Designing a nanobody against a tRNA adenosine deaminase-associated protein

The starting design is a 112-residue nanobody that lies against its target, a tRNA adenosine deaminase-associated protein from Micromonosporaceae, using its framework face along with CDR2 and CDR3. All structures and binding outcomes here are computed predictions, not assay results.

Target sequence: MSYFAAAVVRDAGGWTAAEVNLRGVTDVDEVADRLRDVEPDADLSLLFVEADDAYLVILRLDEGEDLRVFGSDSAYAEESRLGALLVGDLKGSVTGFDDTEEPRPGTGTADDDSEQPAVDPEADPVGDADILADLGIPAQRLLRLCAHEGMLPADVTSEVCQVLGCADEVEELRGI

Starting design: EVQLVESGGGLVQAGGSLRLSCVASGITISNDALAWYRQPPGNERDWVATIDGGDTHYADSVKGRFTVSRDNAKNTLYLQMNSLEPEDTATYYCWDYDNKIWGQGTLVTVSS

Computed backbone of the complex, before any changes:
């Protein structure tokens, strides 16, 4: 299982991008520590973890605090140790576009009755779908990007970073 | 070729109003998710508002003062800005999420 992990961090001087090494991490708090260390004075830090052309995890710190995590598909936790570490503890359904066919764990809201189908039932996003909402990517949009046929994790990262104004910096990190 | 062109920026006193336009050519934007962003002088680009289908979303700093809308017959995105404050001074850009294209920007200056 291979991955690419890129941080984009914002401070008073603008955006900076750096590749982050996740080798040897033992829990998500250690990942957050490595993200924070990219720029300790950042007012916003995002980490994009792209795995096997199939999975995206976004981690966010605000002023080096308040870790937020979004995963595009809970299946990543079953595919790798890093996946289990990053998204394995995230609770239940992130349900912005959730189908209510009840075969999925954690969706038994029987008295709610507002079960409107909206998304690909094979996608199982987890964590905080609002992680980019204040940056102009509402939960509905993020979920649609991650579920869109033909979109790779790197394509989603590129679209997000293009909106933020740091896409060139991230593409430089990818090099060879 | 696809272009987004903003207009309507200018100098206005605090408390005033402006309406920005973003005209699309080479595409039809009626089904697209669209947004306004702004870049204050010397700062990073900040999100302002998004329109996607019938849904609108606003940054907290502009909620209640700004309204995003579109006119599909004119292929145009609008931003109505009321109760302007000096902190609203910025270059305003439109963004098309589906075609992944930025406009060129229009400068808004709010004097105190």
């Amino acid at each position: 299982m291979s991955y690419f992990a890129a941080a984009v961090v914002r401070d008073a001087g603008g955006w900076t991008a750096a590749e982050v090494n996740l080798r040897g991490v033992t829990d998500v708090d250690e990942v957050a520590d490595r993200l924070r260390d990219v720029e300790p004075d950042a007012d916003l830090s995002l980490l994009f973890v792209e795995a096997d052309d199939a999975y995206l995890v976004i981690l966010r710190l605000d002023e080096g605090e308040d870790l937020r995590v979004f995963g595009s598909d809970s299946a990543y936790a079953e595919e790798s140790r890093l996946g289990a570490l990053l998204v394995g503890d995230l609770k239940g359904s992130v349900t912005g576009f959730d189908d209510t066919e009840e075969p999925r764990p954690g969706t038994g809201t029987a008295d709610d009755d507002s079960e409107q189908p909206a998304v690909d039932p094979e996608a199982d996003p987890v964590g905080d779908a609002d992680i980019l909402a204040d940056l102009g990517i509402p939960a509905q949009r993020l979920l649609r990007l991650c579920a869109h046929e033909g979109m790779l994790p790197a394509d989603v990262t590129s679209e997000v970073c293009q909106v933020l104004g740091c896409a060139d910096e991230v593409e430089e990190l990818r090099g060879i | 070729e696809v272009q987004l062109v903003e207009s309507g920026g200018g100098l206005v006193q605090a408390g005033g109003s402006l309406r920005l336009s973003c005209v699309a050519s080479g595409i039809t934007i009626s089904n697209d998710a669209l947004a306004w962003y702004r870049q204050p002088p010397g700062n990073e680009r900040d999100w302002v508002a998004t329109i996607d289908g019938g849904d609108t979303h606003y940054a907290d700093s502009v909620k209640g003062r700004f309204t995003v809308s579109r006119d599909n017959a004119k292929n145009t995105l609008y931003l109505q800005m009321n109760s302007l404050e000096p902190e609203d001074t910025a270059t305003y850009y439109c963004w098309d999420y589906d075609n992944k294209i930025w406009g060129q920007g229009t400068l808004v200056t709010v004097s105190s």

Numbering is sequential along each chain and follows no antibody scheme. On the binder's framework, Y37 hydrogen-bonds to the backbone of target L135, W47 covers target D134 through G136, and Y37, W95 and W102 gather around target V163. Binder E44 rests against target R10, G14 and W15, while the CDRs meet the target's G136–P138 loop and the helices carrying R141, R144 and E159. Each candidate is built on the running best, which at first is the starting design.

The first candidate is D52→Q + H57→V. In CDR2, D52 forms a salt bridge with target R144, and H57 rests on target P138. As a result of these substitutions, much of the predicted affinity is lost. No reliable binding pose emerges. Losing the charge pair and losing the ring against proline are both plausible causes.

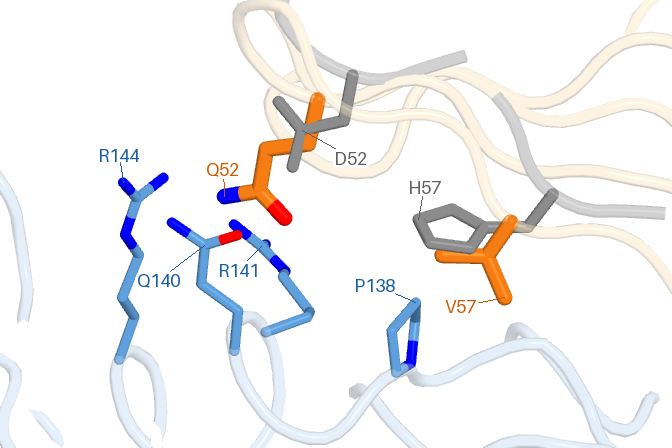
D52→Q + H57→V near target P138 and R144, with old side chains gray, new ones orange and target residues blue. Throughout, dashed lines are the polar contacts of just the one model drawn; the text goes by what most predictions agree on, which may be fewer bonds.

Next is T50→V + Y97→K. T50 only grazes target G136, while Y97 in CDR3 hydrogen-bonds to the G136 backbone and lies against target R141. Predicted binding goes down sharply, and the binder has no dependable placement. Lysine may be repelled by R141, though the loss of threonine's hydroxyl could also matter.

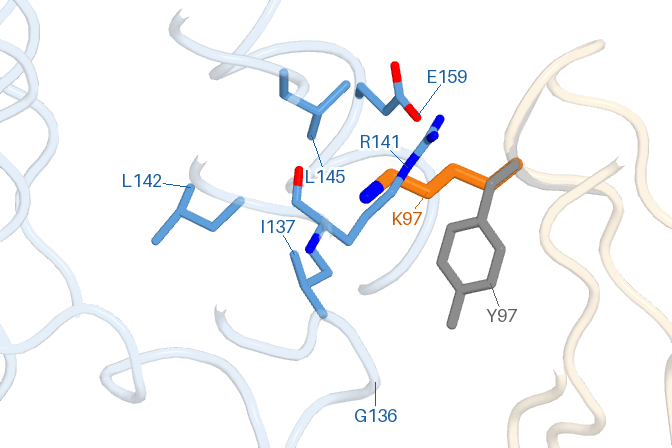
Y97→K laid onto the earlier pose, with target G136, I137, R141 and E159.

D98→P replaces a CDR3 aspartate that forms a salt bridge with target R141. What it produces is much weaker predicted binding, with no convincing pose. Proline both removes the charge and restricts the backbone, and either could upset the fit.

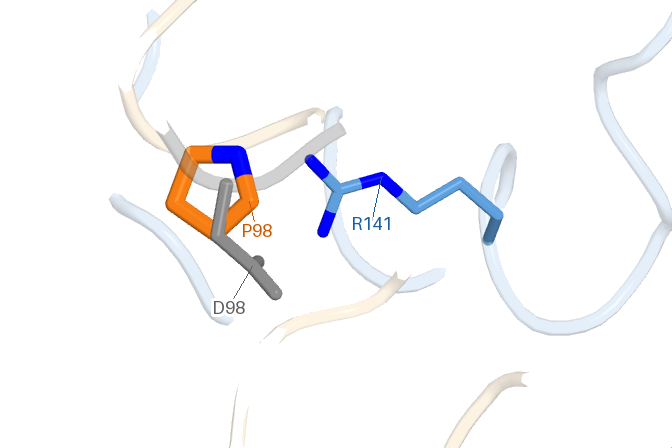
D98→P beside target R141.

D55→E + K100→P changes a CDR2 residue that brushes target Q140 and a CDR3 lysine that pairs with target E159. Following these substitutions, the nanobody is predicted to bind far more weakly, and its position becomes uncertain. A proline in CDR3 and a lost salt bridge are natural suspects, but the longer acid at 55 cannot be cleared.

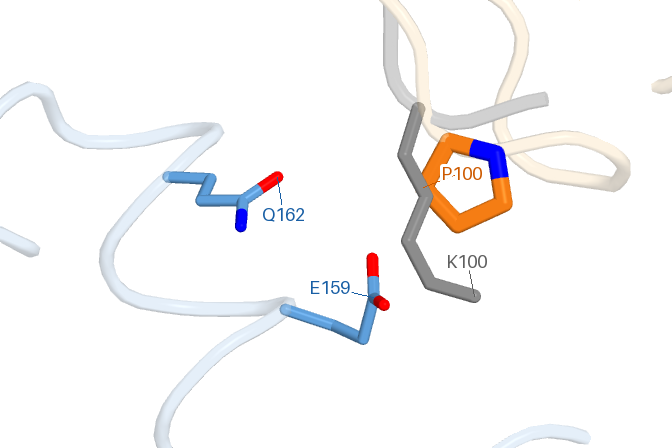
K100→P near target E159 and Q162.

Y97→A trims the tyrosine that touches target G136 and R141 to a methyl group. If this substitution is made, the binder is expected to bind far worse. No trustworthy pose remains. Alanine could still make the main-chain hydrogen bond that Y97 offers R141, so the side chain itself appears to matter.

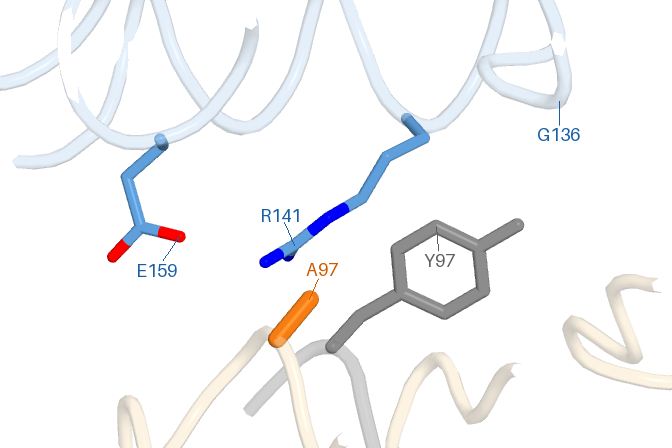
Y97→A with target G136, R141 and E159.

D52→G removes the side chain paired with target R144. The modelled complex is likely far looser than with the running best, and has no settled geometry. This suggests that the starting design depends on an acid near R144, although glycine may also loosen CDR2.

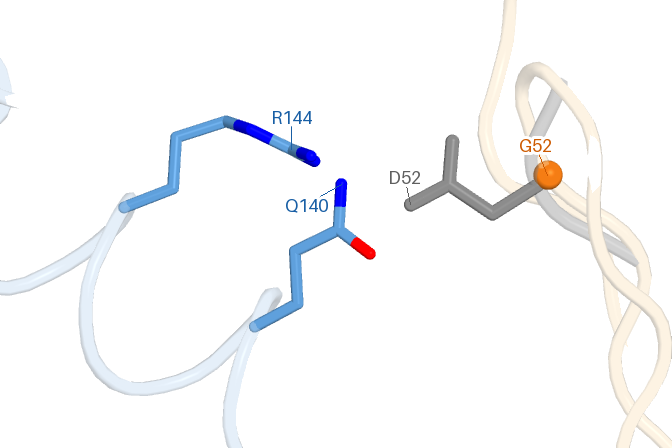
D52→G laid onto the earlier pose, near target Q140 and R144.

A33→D + Y97→F puts an acid at a CDR1 position with no steady target contact and removes the hydroxyl from the tyrosine bonded to target G136. As a result, a great deal of predicted affinity is gained, and this becomes the running best. D33 forms salt bridges with target R141 and R144, while F97 nestles against target I137, R141, E159 and V163. Binder T50 now hydrogen-bonds to the G136 backbone, and both T50 and D52 meet target P138. The acid plausibly balances the neighboring arginines while the phenyl ring suits a partly nonpolar patch, but this candidate cannot divide the credit.

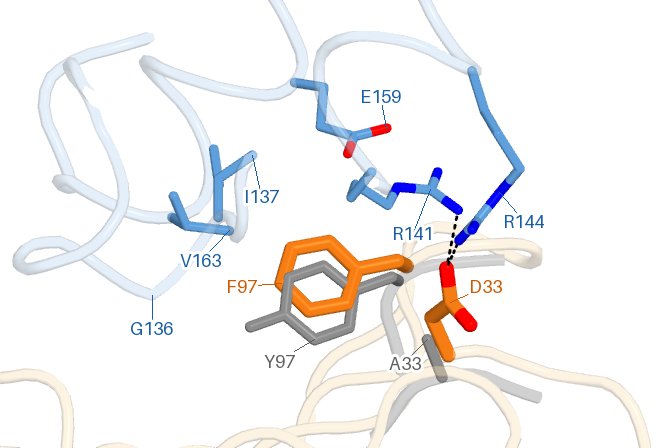
A33→D + Y97→F among target I137, R141, R144, E159 and V163.

D33→E + H57→F lengthens the acid that engages target R141 and R144 and changes the ring on target P138. Here predicted binding drops steeply, leaving no clear pose. Glutamate keeps the charge, so its extra reach may be the trouble, or phenylalanine may fit poorly at 57.

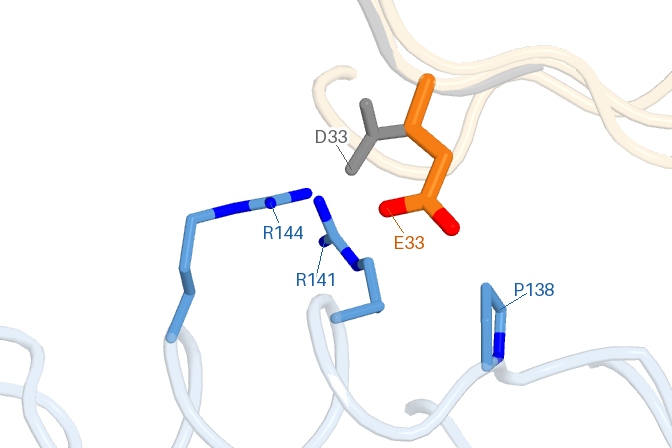
D33→E laid onto the earlier pose, with target P138, R141 and R144.

D52→N neutralizes the aspartate that touches target P138 and pairs with R144. It produces tighter predicted binding and is carried forward. N52 keeps the P138 contact and gives up the salt bridge. The earlier candidates that removed this charge lacked D33, so a reasonable reading is that D33 now serves R144 and makes another acid nearby unnecessary, perhaps even repulsive.

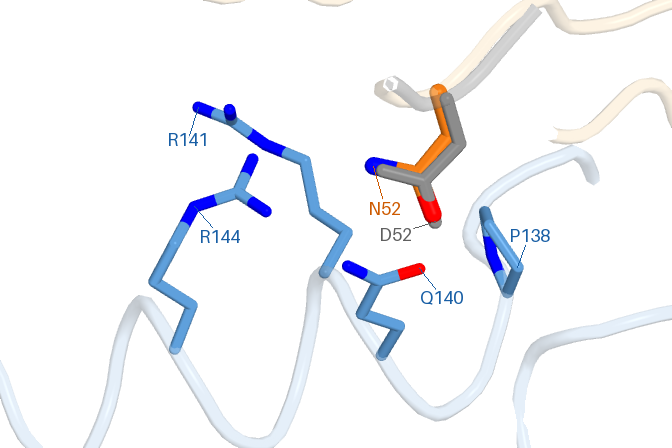
D52→N near target P138, Q140, R141 and R144.

T50→L + F97→H alters the threonine bonded to target G136 and the ring seated against I137 and R141. Following this pair, modelled binding is far weaker, with no reliable arrangement. Leucine is bulkier and cannot make threonine's side-chain hydrogen bond, while histidine brings polarity to a packing site. Either could be responsible.

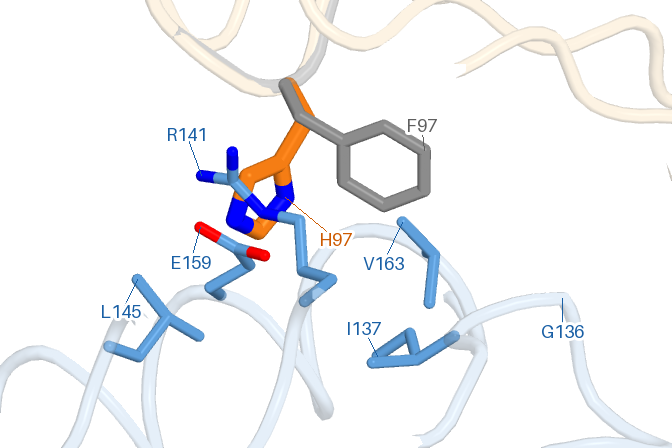
F97→H laid onto the earlier pose, among target I137, R141, E159 and V163.

F97→I + D98→H replaces the ring that lies on target R141 and the acid that pairs with it. With these substitutions, the binder is expected to bind much worse, and it cannot be placed with confidence. The arginine probably loses a flat packing partner and a countercharge at once.

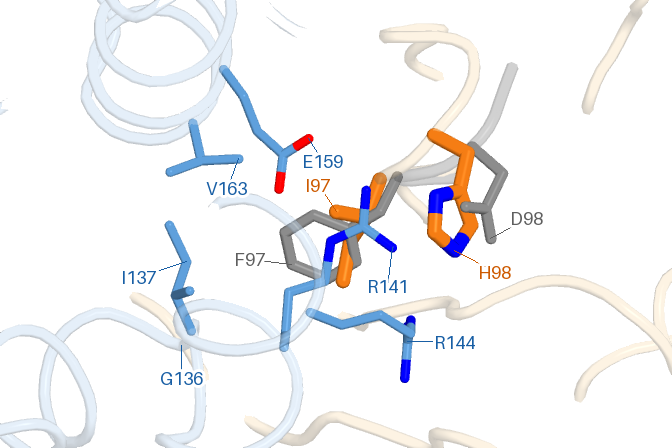
F97→I + D98→H laid onto the earlier pose, with target I137, R141 and E159.

H57→Y enlarges the ring resting on target P138. The predicted complex is likely about as tight as with the running best, so H57 stays. Tyrosine also rests on P138, which suggests that either ring can supply this contact.

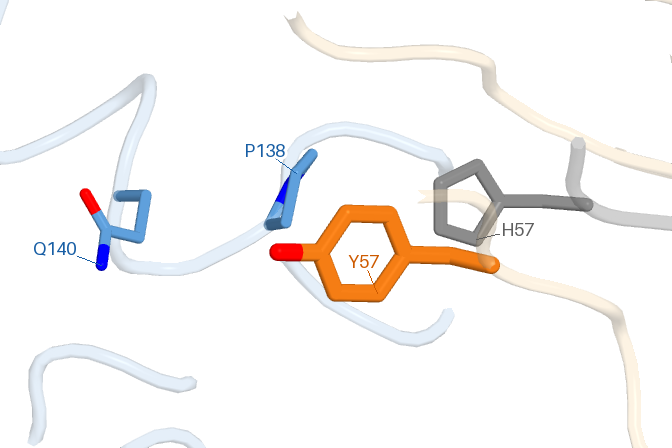
H57→Y beside target P138 and Q140.

D33→E + K100→N changes the acid paired with target R141 and R144, plus a lysine that by now only skims target Q162. As a result, predicted affinity is largely lost, along with any definite pose. Since K100 contributes little contact and both candidates containing E33 fare badly, aspartate's shorter reach looks preferable, though E33 is never tested alone.

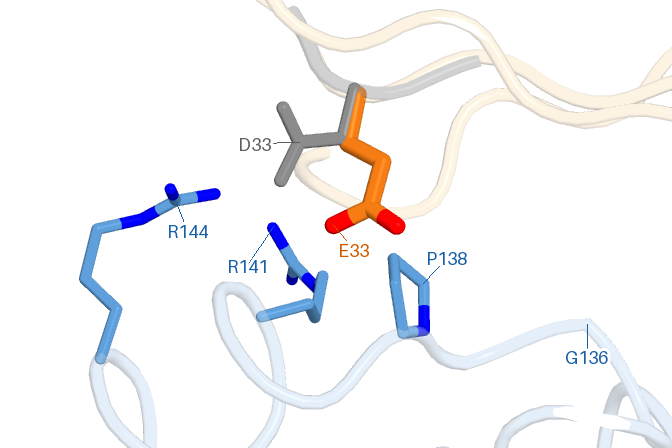
D33→E laid onto the earlier pose, near target G136, P138, R141 and R144.

D33→A + F97→Y restores the starting residues in place of the acid at target R141 and R144 and the ring at I137. Computed binding goes down a long way, and no credible pose is found. With N52 retained, neither 33 nor 52 offers R144 an acid, which fits the idea that it needs one.

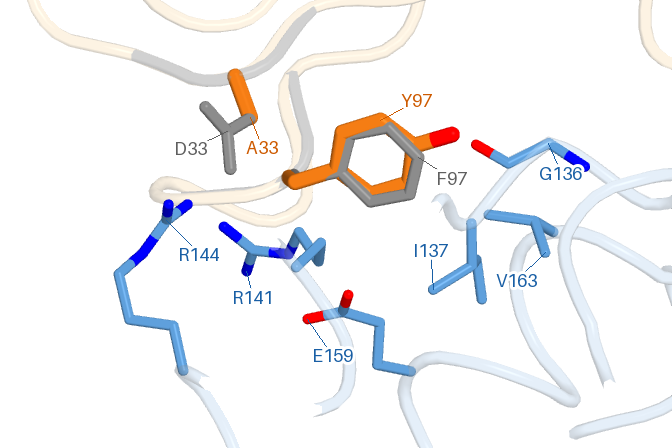
D33→A + F97→Y laid onto the earlier pose, with target G136, I137, R141 and R144.

N31→G + N52→I changes a CDR1 residue with no lasting target contact and the asparagine on target P138. What this produces is tighter predicted binding, and both substitutions join the running best. I52 spreads across target P138, Q140 and R141, and binder H57 gains a hydrogen bond to Q140, while binder E44 leaves target G14. Broader packing by isoleucine is a plausible explanation. G31 makes no steady contact, but it could affect the loop's shape.

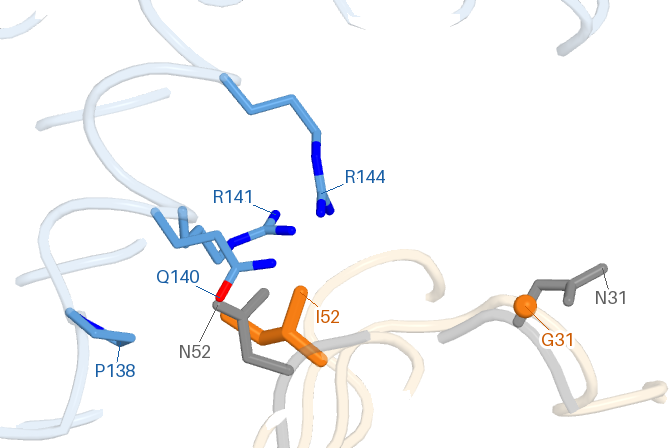
N31→G + N52→I with target P138, Q140, R141 and R144.

F97→Y, on its own, adds a hydroxyl to the ring lying against target I137, R141 and E159. Following this substitution, the nanobody is predicted to bind more weakly. Y97 hydrogen-bonds to the target G136 backbone and touches R141 and V163, but binder T50 loses its own bond to G136 and I52 comes off target P138. The tyrosine seems to compete with T50 for the same backbone site, at a cost to the surrounding fit.

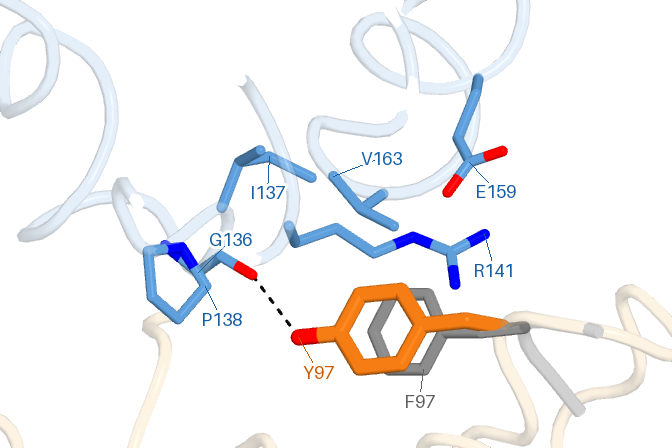
F97→Y among target G136, I137, P138, R141 and V163.

I52→H + H57→N replaces CDR2 residues that both contact target P138 and Q140. If these substitutions are made, the binder is expected to bind far worse. H52 hydrogen-bonds to target Q140 and R144, but N57 has no steady contact. Binder T50 also leaves P138, D55 loses a hydrogen bond to Q140, and F97 leaves target E159. The new polar bonds apparently cannot make up for uncovering the proline.

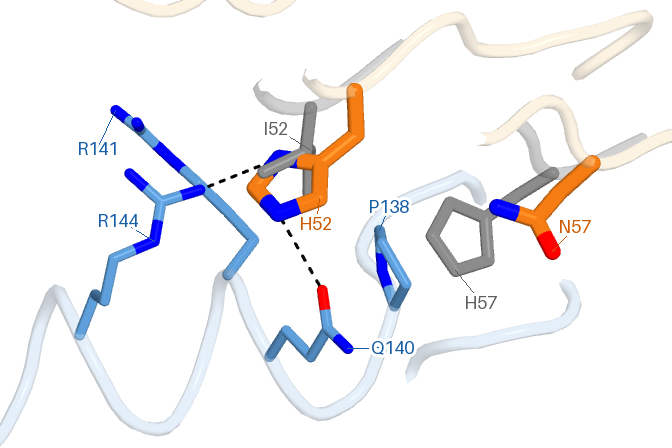
I52→H + H57→N near target P138, Q140, R141 and R144.

D98→F + K100→S replaces the acid paired with target R141 and the lysine grazing Q162. The modelled complex is likely much looser than with the running best. F98 hardly reaches R141, and S100 only brushes target E159 and Q162. Binder D55 and H57 lose their hydrogen bonds to target Q140, and F97 loses E159. The missing salt bridge is the likelier cause, in line with the other substitutions at 98.

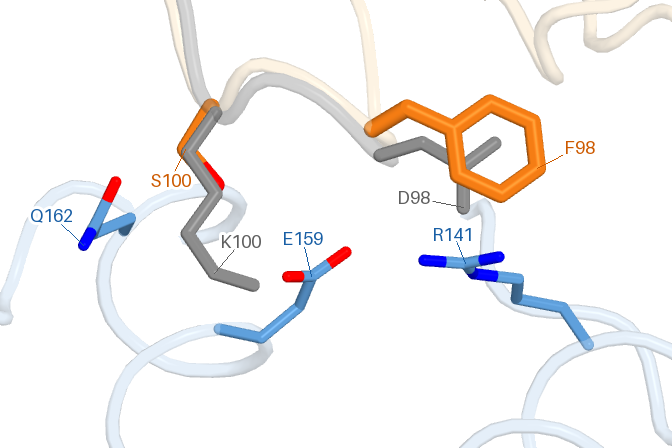
D98→F + K100→S with target R141, E159 and Q162.

The best design overall carries N31→G + A33→D + D52→I + Y97→F. It has a confidently modelled interface and is predicted to bind far better than the start.

Final design: EVQLVESGGGLVQAGGSLRLSCVASGITISGDDLAWYRQPPGNERDWVATIIGGDTHYADSVKGRFTVSRDNAKNTLYLQMNSLEPEDTATYYCWDFDNKIWGQGTLVTVSS

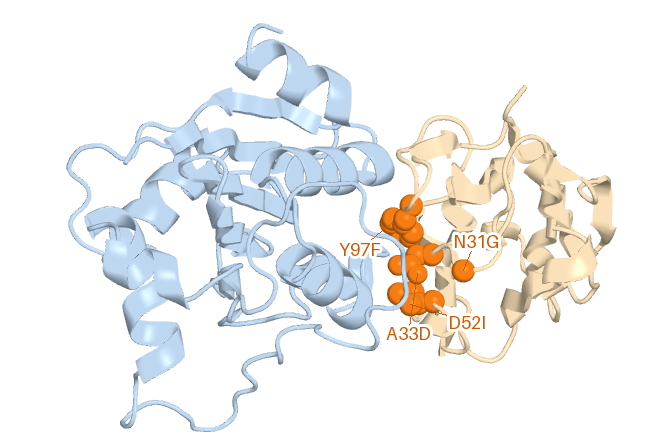
The whole final complex, with the target pale blue, the binder pale orange and the side chains that differ from the start as orange spheres.

Against this target, the predictions favor acids facing R141 and R144, supplied by binder D33 and D98, with the hydrophobic ring of F97 against target I137 and R141. They favor covering target P138 with T50, whose hydroxyl can reach the G136 backbone, a ring such as histidine at 57, and a neutral packing residue such as isoleucine at 52 once D33 is present. Binder D55 and H57 add hydrogen bonds to target Q140. The framework aromatics Y37, W47, W95 and W102 cover the patches around target L135 and V163, though they are never varied.

The predictions disfavor leaving target R144 without a nearby acid, shrinking the ring at binder position 97 or making it more polar, and giving up D98. With less certainty, because other changes or effects come along with them, they also argue against glutamate at 33, proline at 98 or 100, and trading the packing on target P138 for polar contacts.